Student: What is the target?

Tutor: A methyltransferase domain-containing protein from Bacillota, possibly just one domain of it. The site spans its N-terminal helix and neighbouring helices and loops.

Student: The target sequence is MINKMVFYLKVGYKLFKKEVVSKEDYRAEYDKVSDTYNHWLEEMGTHSDNIIYSKYIDPNKELKILDFACGTGYITKGLLDKSENYKITAVDQSGKMLEKLNAVNKDKVTIINSDGIEFLKKSNEKFDVIFFGWALSYFNHHDLFKLFNNALKPQGILAIITNVHGTLDKIEEIFLEVMREKEKEVIKPMDIRLNLPKGKKGLVKWCRQYDFKVLEVDEGEVFFRFKEPEELMEWLNITGALAGTKKIFNNYNEVEPLIVEKIKKEKYKNEAYEINHKFAYGVFRKE

The starting minibinder is VDKERLLELMEEVLRLNEELNALPEGKEKLEVLKKVIDVGRQVMAALVEYEKEEGGDENFVRIMLSKIREDIPENLAYVRREVAEQEAQ

Folding the sequences together gives this model.
């Protein structure tokens, strides 16, 4: 009767008390998919080329560049291909992801395994350009953009690509429904506080609040289609999209069939199971 | 609305729900149910104000408002039906 409302209020209450699956738990699960992460790179990571090859980031200048939350180093590698004049600092908290950033030219790339927020707080170094790809949802953007502004030289460049609101459509709602139906299996509710900008306009709004003027911005959406709901589920697993969700439940194997059932019900469209990635990218100047 | 006040409202709904579950069917239970719905509406209003003032988690507010809003009309219809049945006796 009111059980649905009360359940969602319990989840919200635990969220504010931080009695939920943490961002650290999500990041730790993300680390486990490092060997299969190339699948995501083949399908989505190449959209980072839109910020790598921006005309506002001159390949003929000697630039000090931060690749923040660099993952396996797709952006770092692309920057090395673009120019021999760049000096890159690549930071990520995942040691396993950084292993995939093979022995590149160490005269040009410094690899740092660190919490990115702690790196920015401790570093006295100022950068000409900061690149930030795909990890915005793991951070409080108010805190992060302040730190980016402080870490940039005057007139420095912030280049971002990120998921936006509407990405992975209905997946979060499916997990909320599963948690409600399997409440006795829930150890910690999921963190439903993922804050993403509303398209390219939202990204511009967020950056402008922290004294970043737009130089270029665009957005995109990519659809993936599968014949079976289990294939969609496997795609979510191997891309890291479900990182941390196994920690919600006591016995994930007993819950997974219900997740697949919800995918079967909610994601069938035009004779296939369809899911999206929705994203925006932009290049911004610090004023 | 600050975070502490929002938490207090959420705690009140949870507390009223415990009272609701302890009561037998009847007029007393319906009165507590009305309070649960009313405080639930106050939580929704507080979530909107919290998001505006704190620059908070828009996804969190969207999901919470959606799920709470879905239940309120059904719960109000239930209460109105039960009141009408009791007055007919």

How do they meet?

Tutor: The binder's three helices lie against target residues including M5, L9, Y13 and F16, with helix 3 also reaching the loop around L194. All structures and outcomes here are computed, so real binding could differ. Each variant is compared with the template, the best design so far.

Student: What do the binder replacements L20P and Y50F do?

Tutor: The variant scores below the template. Binder L20 grazes target I2 and Y50 rests on target F16, but the variant cannot be placed reliably. Proline may disrupt helix 1, or the tyrosine hydroxyl may matter.

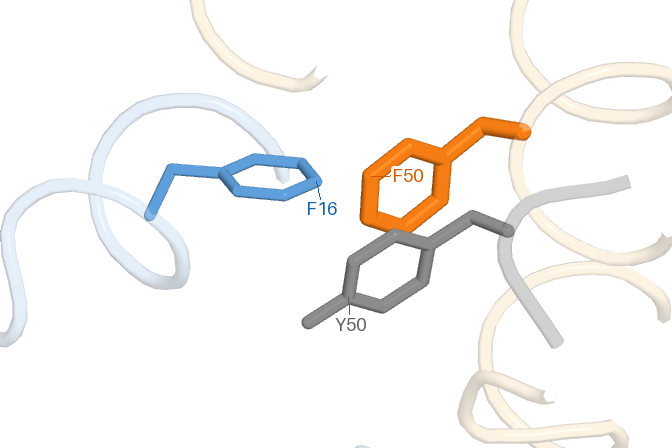
Y50F beside target F16, with the old side chain gray, the new one orange and target residues blue. Dashes in these pictures mark polar contacts in a single prediction; a bond that most other predictions lack is treated as absent in the text.

Student: And I37V with N59E?

Tutor: This pair comes out ahead in the prediction and becomes the template. Binder N59 hydrogen-bonds to target E172 and the L194 backbone, whereas E59 bonds to the L194 and N195 backbone and lies against R193. A carboxylate may suit that loop, though V37, newly brushing target I2, could contribute.

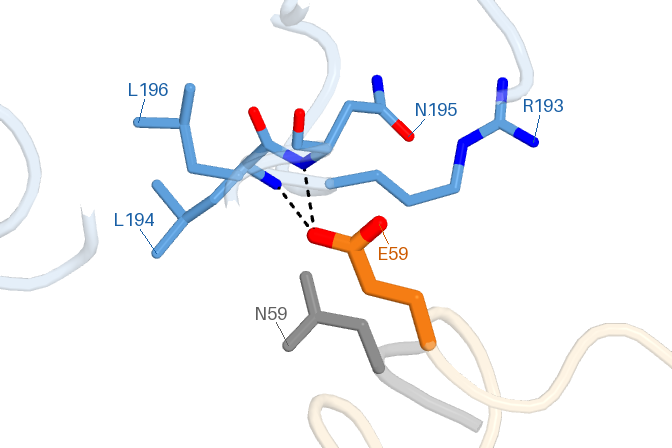
N59E near target R193, L194 and N195, with the old binder laid onto the new pose.

Student: What about L7V with Y50A?

Tutor: It scores below the template. Binder L7 covers target Y13 and F16, and Y50 also meets F16. Smaller side chains probably leave those rings less covered, though the variant's position is uncertain.

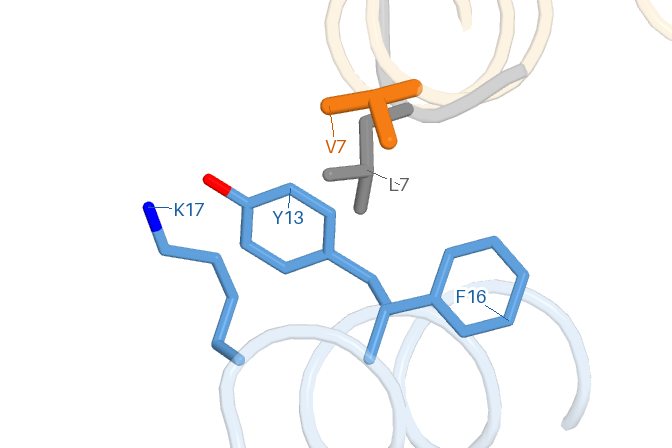
L7V near target Y13 and F16, with the variant laid onto the earlier pose.

Student: L7M with N17E?

Tutor: They score level with the template, which stays. Binder M7 keeps target F16 and K17 but loses Y13. Binder E17 still touches target V6 and adds a salt bridge to K10, perhaps offset by the like charge of nearby target E183.

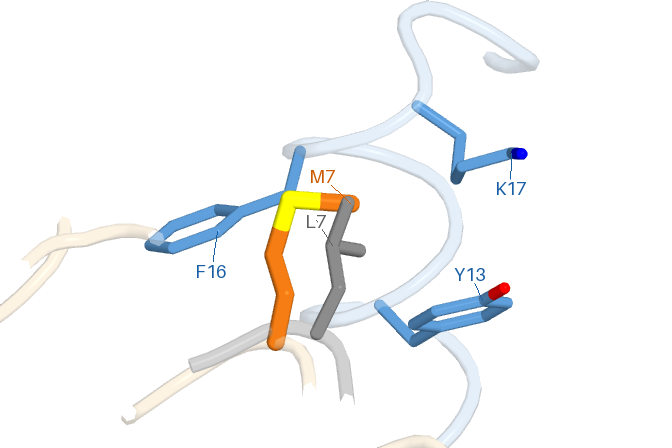
L7M beside target Y13, F16 and K17.

Student: How do L6W and E11D fare?

Tutor: They come out behind in the prediction. Binder L6 touches target F16, and E11 hydrogen-bonds to target Y13. No dependable arrangement emerges, but tryptophan may be too bulky, or aspartate too short.

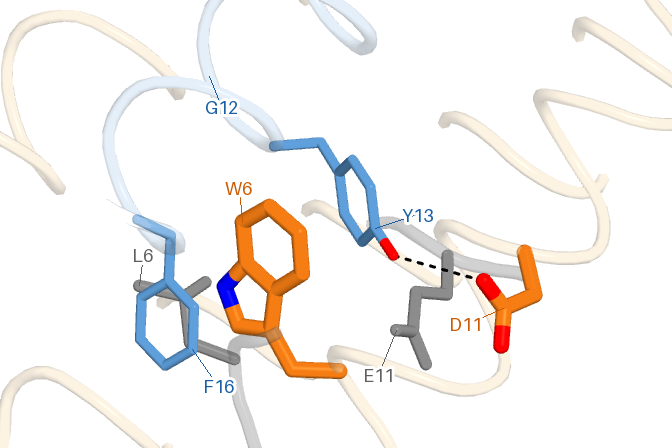
L6W and E11D near target G12, Y13 and F16.

Student: And K3D with L14Y?

Tutor: The variant scores below the template. Binder K3 lies along target F16, and L14 against target K10 and Y13. Aspartate lacks lysine's long hydrocarbon stem and tyrosine needs more room, but with the placement unclear, these are guesses.

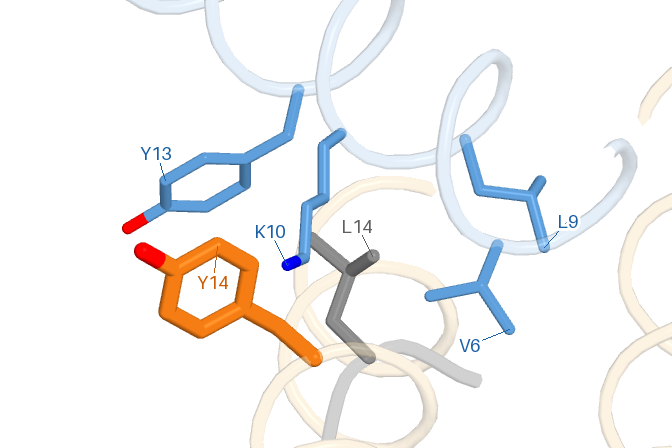
L14Y near target V6, L9, K10 and Y13.

Student: What happens with K67E and I72G?

Tutor: The pair falls far behind in the prediction. Binder K67 leans on target Y8 and I72 skims target M5, while the variant finds no settled position. Glutamate could be repelled by target E177, and glycine could loosen helix 3.

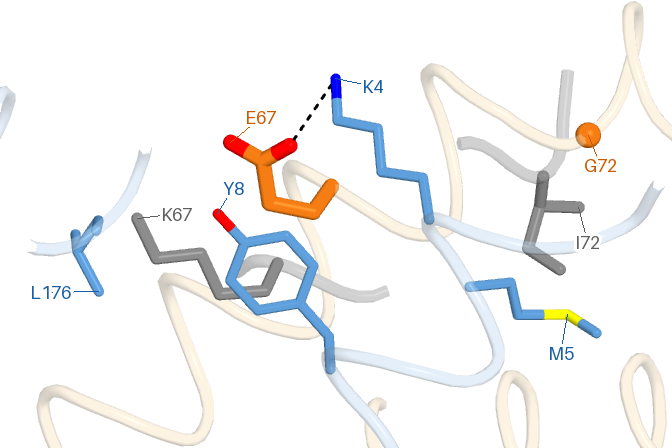
K67E and I72G near target K4, M5, Y8 and L176.

Student: K3F with L7W?

Tutor: These score far below the template. Both original binder residues touch target F16, and L7 also meets Y13. Two large rings might crowd that patch, although the new arrangement is too uncertain to tell.

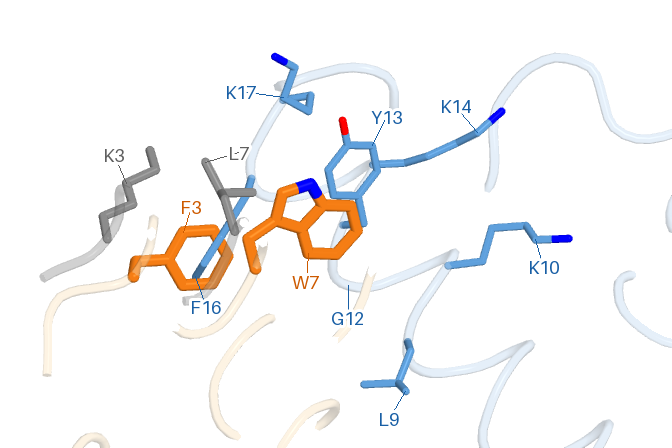
L7W and K3F near target Y13, F16 and K17, with the variant laid onto the earlier pose.

Student: What about V36Q and E59L?

Tutor: This variant comes out behind. Binder residue 36 trades target I2 for M5. Binder L59 still touches target R193, but leucine's side chain cannot hydrogen-bond, and losing the links to the L194 and N195 backbone plausibly hurts.

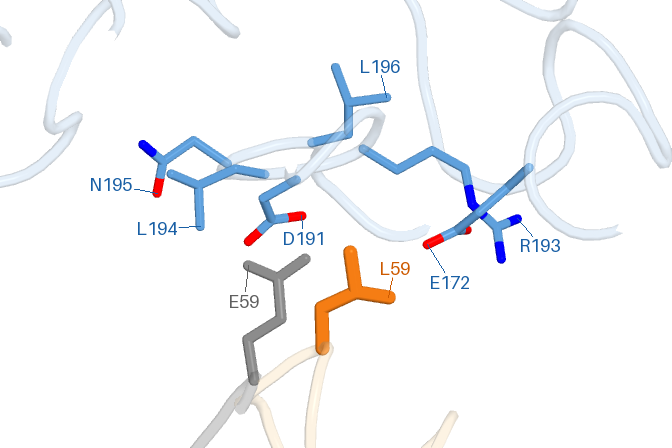
E59L beside target R193, L194 and N195.

Student: And V13F with D57Y?

Tutor: Together they score above the template and replace it. Binder V13 reaches only target L9, while F13 spans M5, V6 and L9. Binder Y57 gives up aspartate's salt bridge to target R193, settles against L15 and F16, and hydrogen-bonds to the L15 backbone. The binder also shifts. Either ring may help by burying more nonpolar surface.

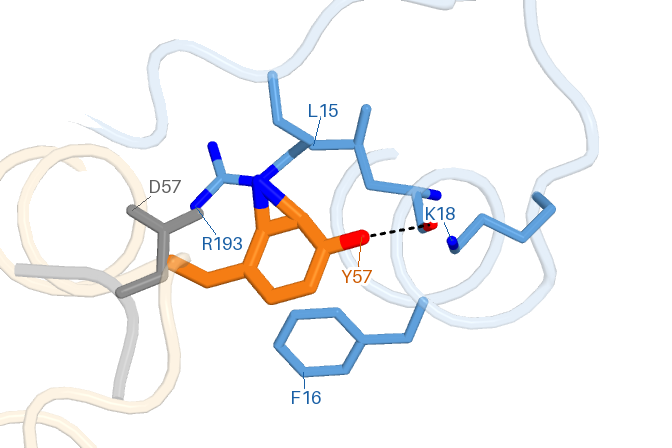
D57Y near target L15, F16 and R193, with the old binder laid onto the new pose.

Student: How do Y57Q and I68Y do?

Tutor: They land far behind in the prediction, with no trustworthy placement. Glutamine removes the binder ring lying on target L15 and F16, while tyrosine may overfill the space where binder I68 meets target M5.

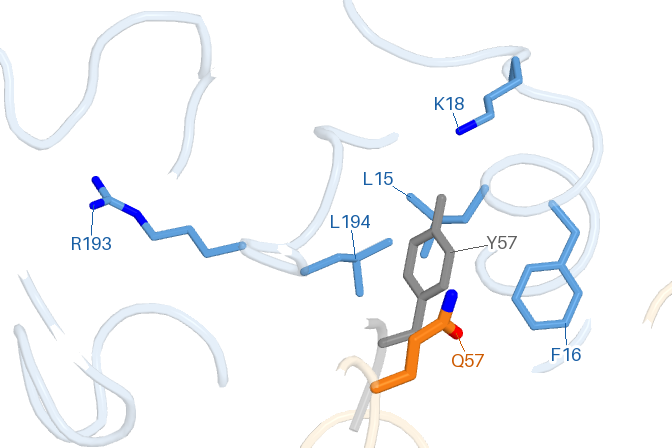
Y57Q near target L15, F16 and K18.

Student: L7M with E51F?

Tutor: This scores far above the template and takes its place. Binder M7 keeps target Y13 and F16 but leaves K17. Binder E51 scarcely reaches target K198, whereas F51 sits against G12 and L15, where glycine's lack of a side chain plausibly leaves room for a ring.

Student: So F51 explains it?

Tutor: Possibly, since L7M with N17E changes little on an earlier template. Neither replacement is tested alone, though.

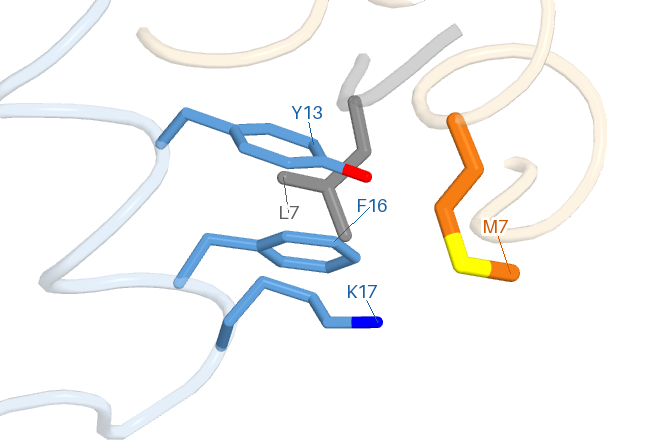
L7M near target Y13, F16 and K17, with the old binder laid onto the new pose.

Student: What about L47M and F60W?

Tutor: The variant scores below the template. Binder M47 adds target Y13 to L9 and G12. Binder W60 keeps target V11, G12 and L15 but swaps L176 for Y8, and binder I63 loses both Y8 and L176. The larger ring may displace its neighbour.

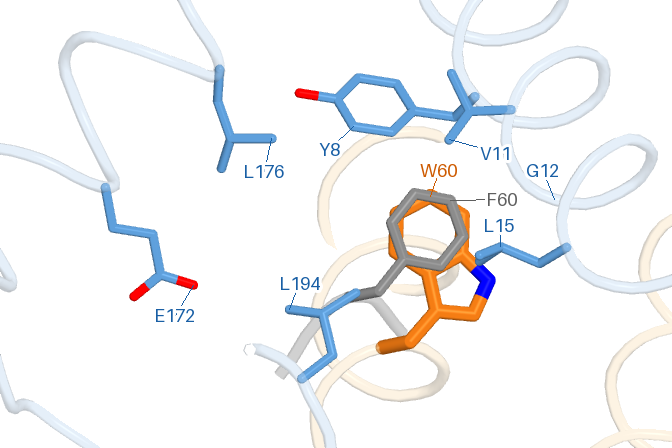
F60W among target Y8, V11, G12, L15 and L176.

Student: And M7K with I68V?

Tutor: They come out far behind. Binder K7 only grazes target Y13 and leaves F16, and V68 keeps target M5 and Y8 but loses L9. Both probably weaken the nonpolar cover over the target helix.

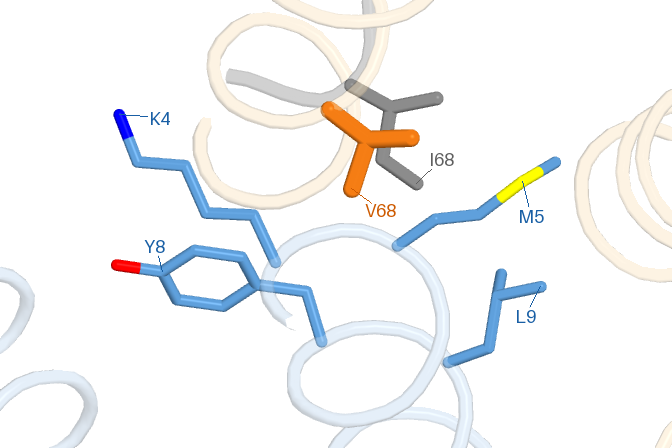
I68V beside target M5, Y8 and L9.

Student: K3A with N75V?

Tutor: This pair comes out ahead in the prediction and is carried forward. Binder A3 still touches target F16, and V75 stays on target M1 without asparagine's hydrogen bond to its backbone. Elsewhere, binder F51 gains target F16 and binder E53 forms a salt bridge with target K205. The local contacts alone don't explain the gain.

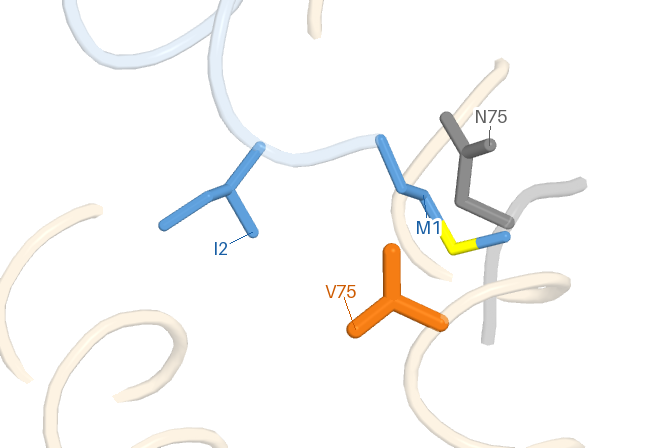
N75V beside target M1 and I2.

Student: What do E59Q and F60A do?

Tutor: They score far below the template. Binder Q59 exchanges a salt bridge with target K198 for hydrogen bonds to H165 and E172. Binder F60 nestles among target L15, E172, L176 and L194, which alanine hardly reaches, and the backbone bond from binder G56 to target L196 disappears. Both the lost charge and the emptied space could matter.

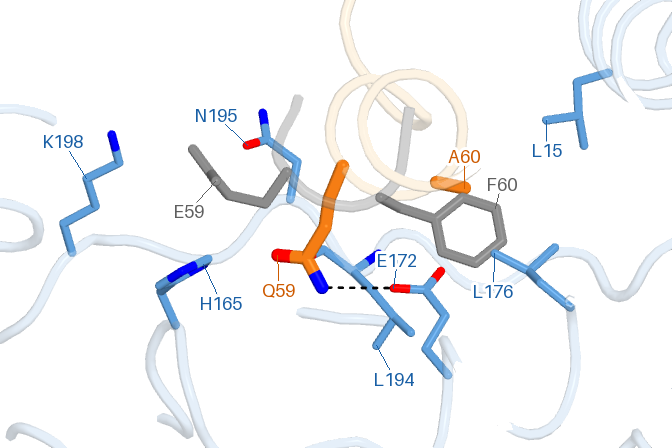
E59Q and F60A near target L15, H165, E172, L176, L194 and K198.

Student: And E53D with L65A?

Tutor: The prediction puts them about even with the template, so neither is kept. Binder D53 preserves the salt bridge to target K205 and adds a backbone hydrogen bond with W206. Binder A65 loses only leucine's faint touch on target L9, which may explain the tolerance.

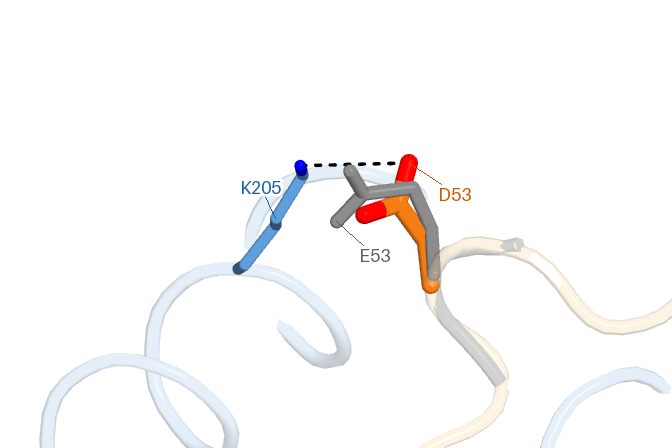
E53D beside target K205.

Student: Which design is best overall?

Tutor: The one carrying K3A, L7M, V13F, I37V, E51F, D57Y, N59E and N75V. It scores far above the start, with a confidently predicted interface.

Its sequence is VDAERLMELMEEFLRLNEELNALPEGKEKLEVLKKVVDVGRQVMAALVEYFKEEGGYEEFVRIMLSKIREDIPEVLAYVRREVAEQEAQ

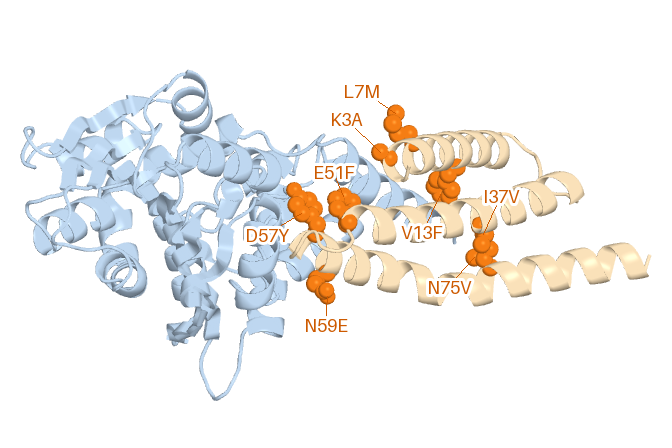
The final complex, with the target pale blue, the binder pale orange and side chains that differ from the start as orange spheres.

Student: What does this target want from a binder?

Tutor: The predictions favor nonpolar cover along its N-terminal helix, though paired replacements leave individual credit uncertain. That means binder F13 and I68 over target M5 and L9, methionine or leucine at binder position 7 against target Y13 and F16, and binder Y50 and F51 by target F16. Binder F60 fills the space between target L15 and L176.

Around that core they favor polar partners: binder E59 for target K198, an acid at binder position 53 for target K205, and binder K67 for target E173 and E177. Binder Y57 ends up hydrogen-bonded to target K18 and D191, with its backbone paired to L194.

They disfavor variants that put tryptophan at binder positions 6, 7 or 60, shrink 7, 50, 60 or 68, add charge at 7, strip the ring from 57, remove the charge at 59 or reverse it at 67, or place proline or glycine within the helices.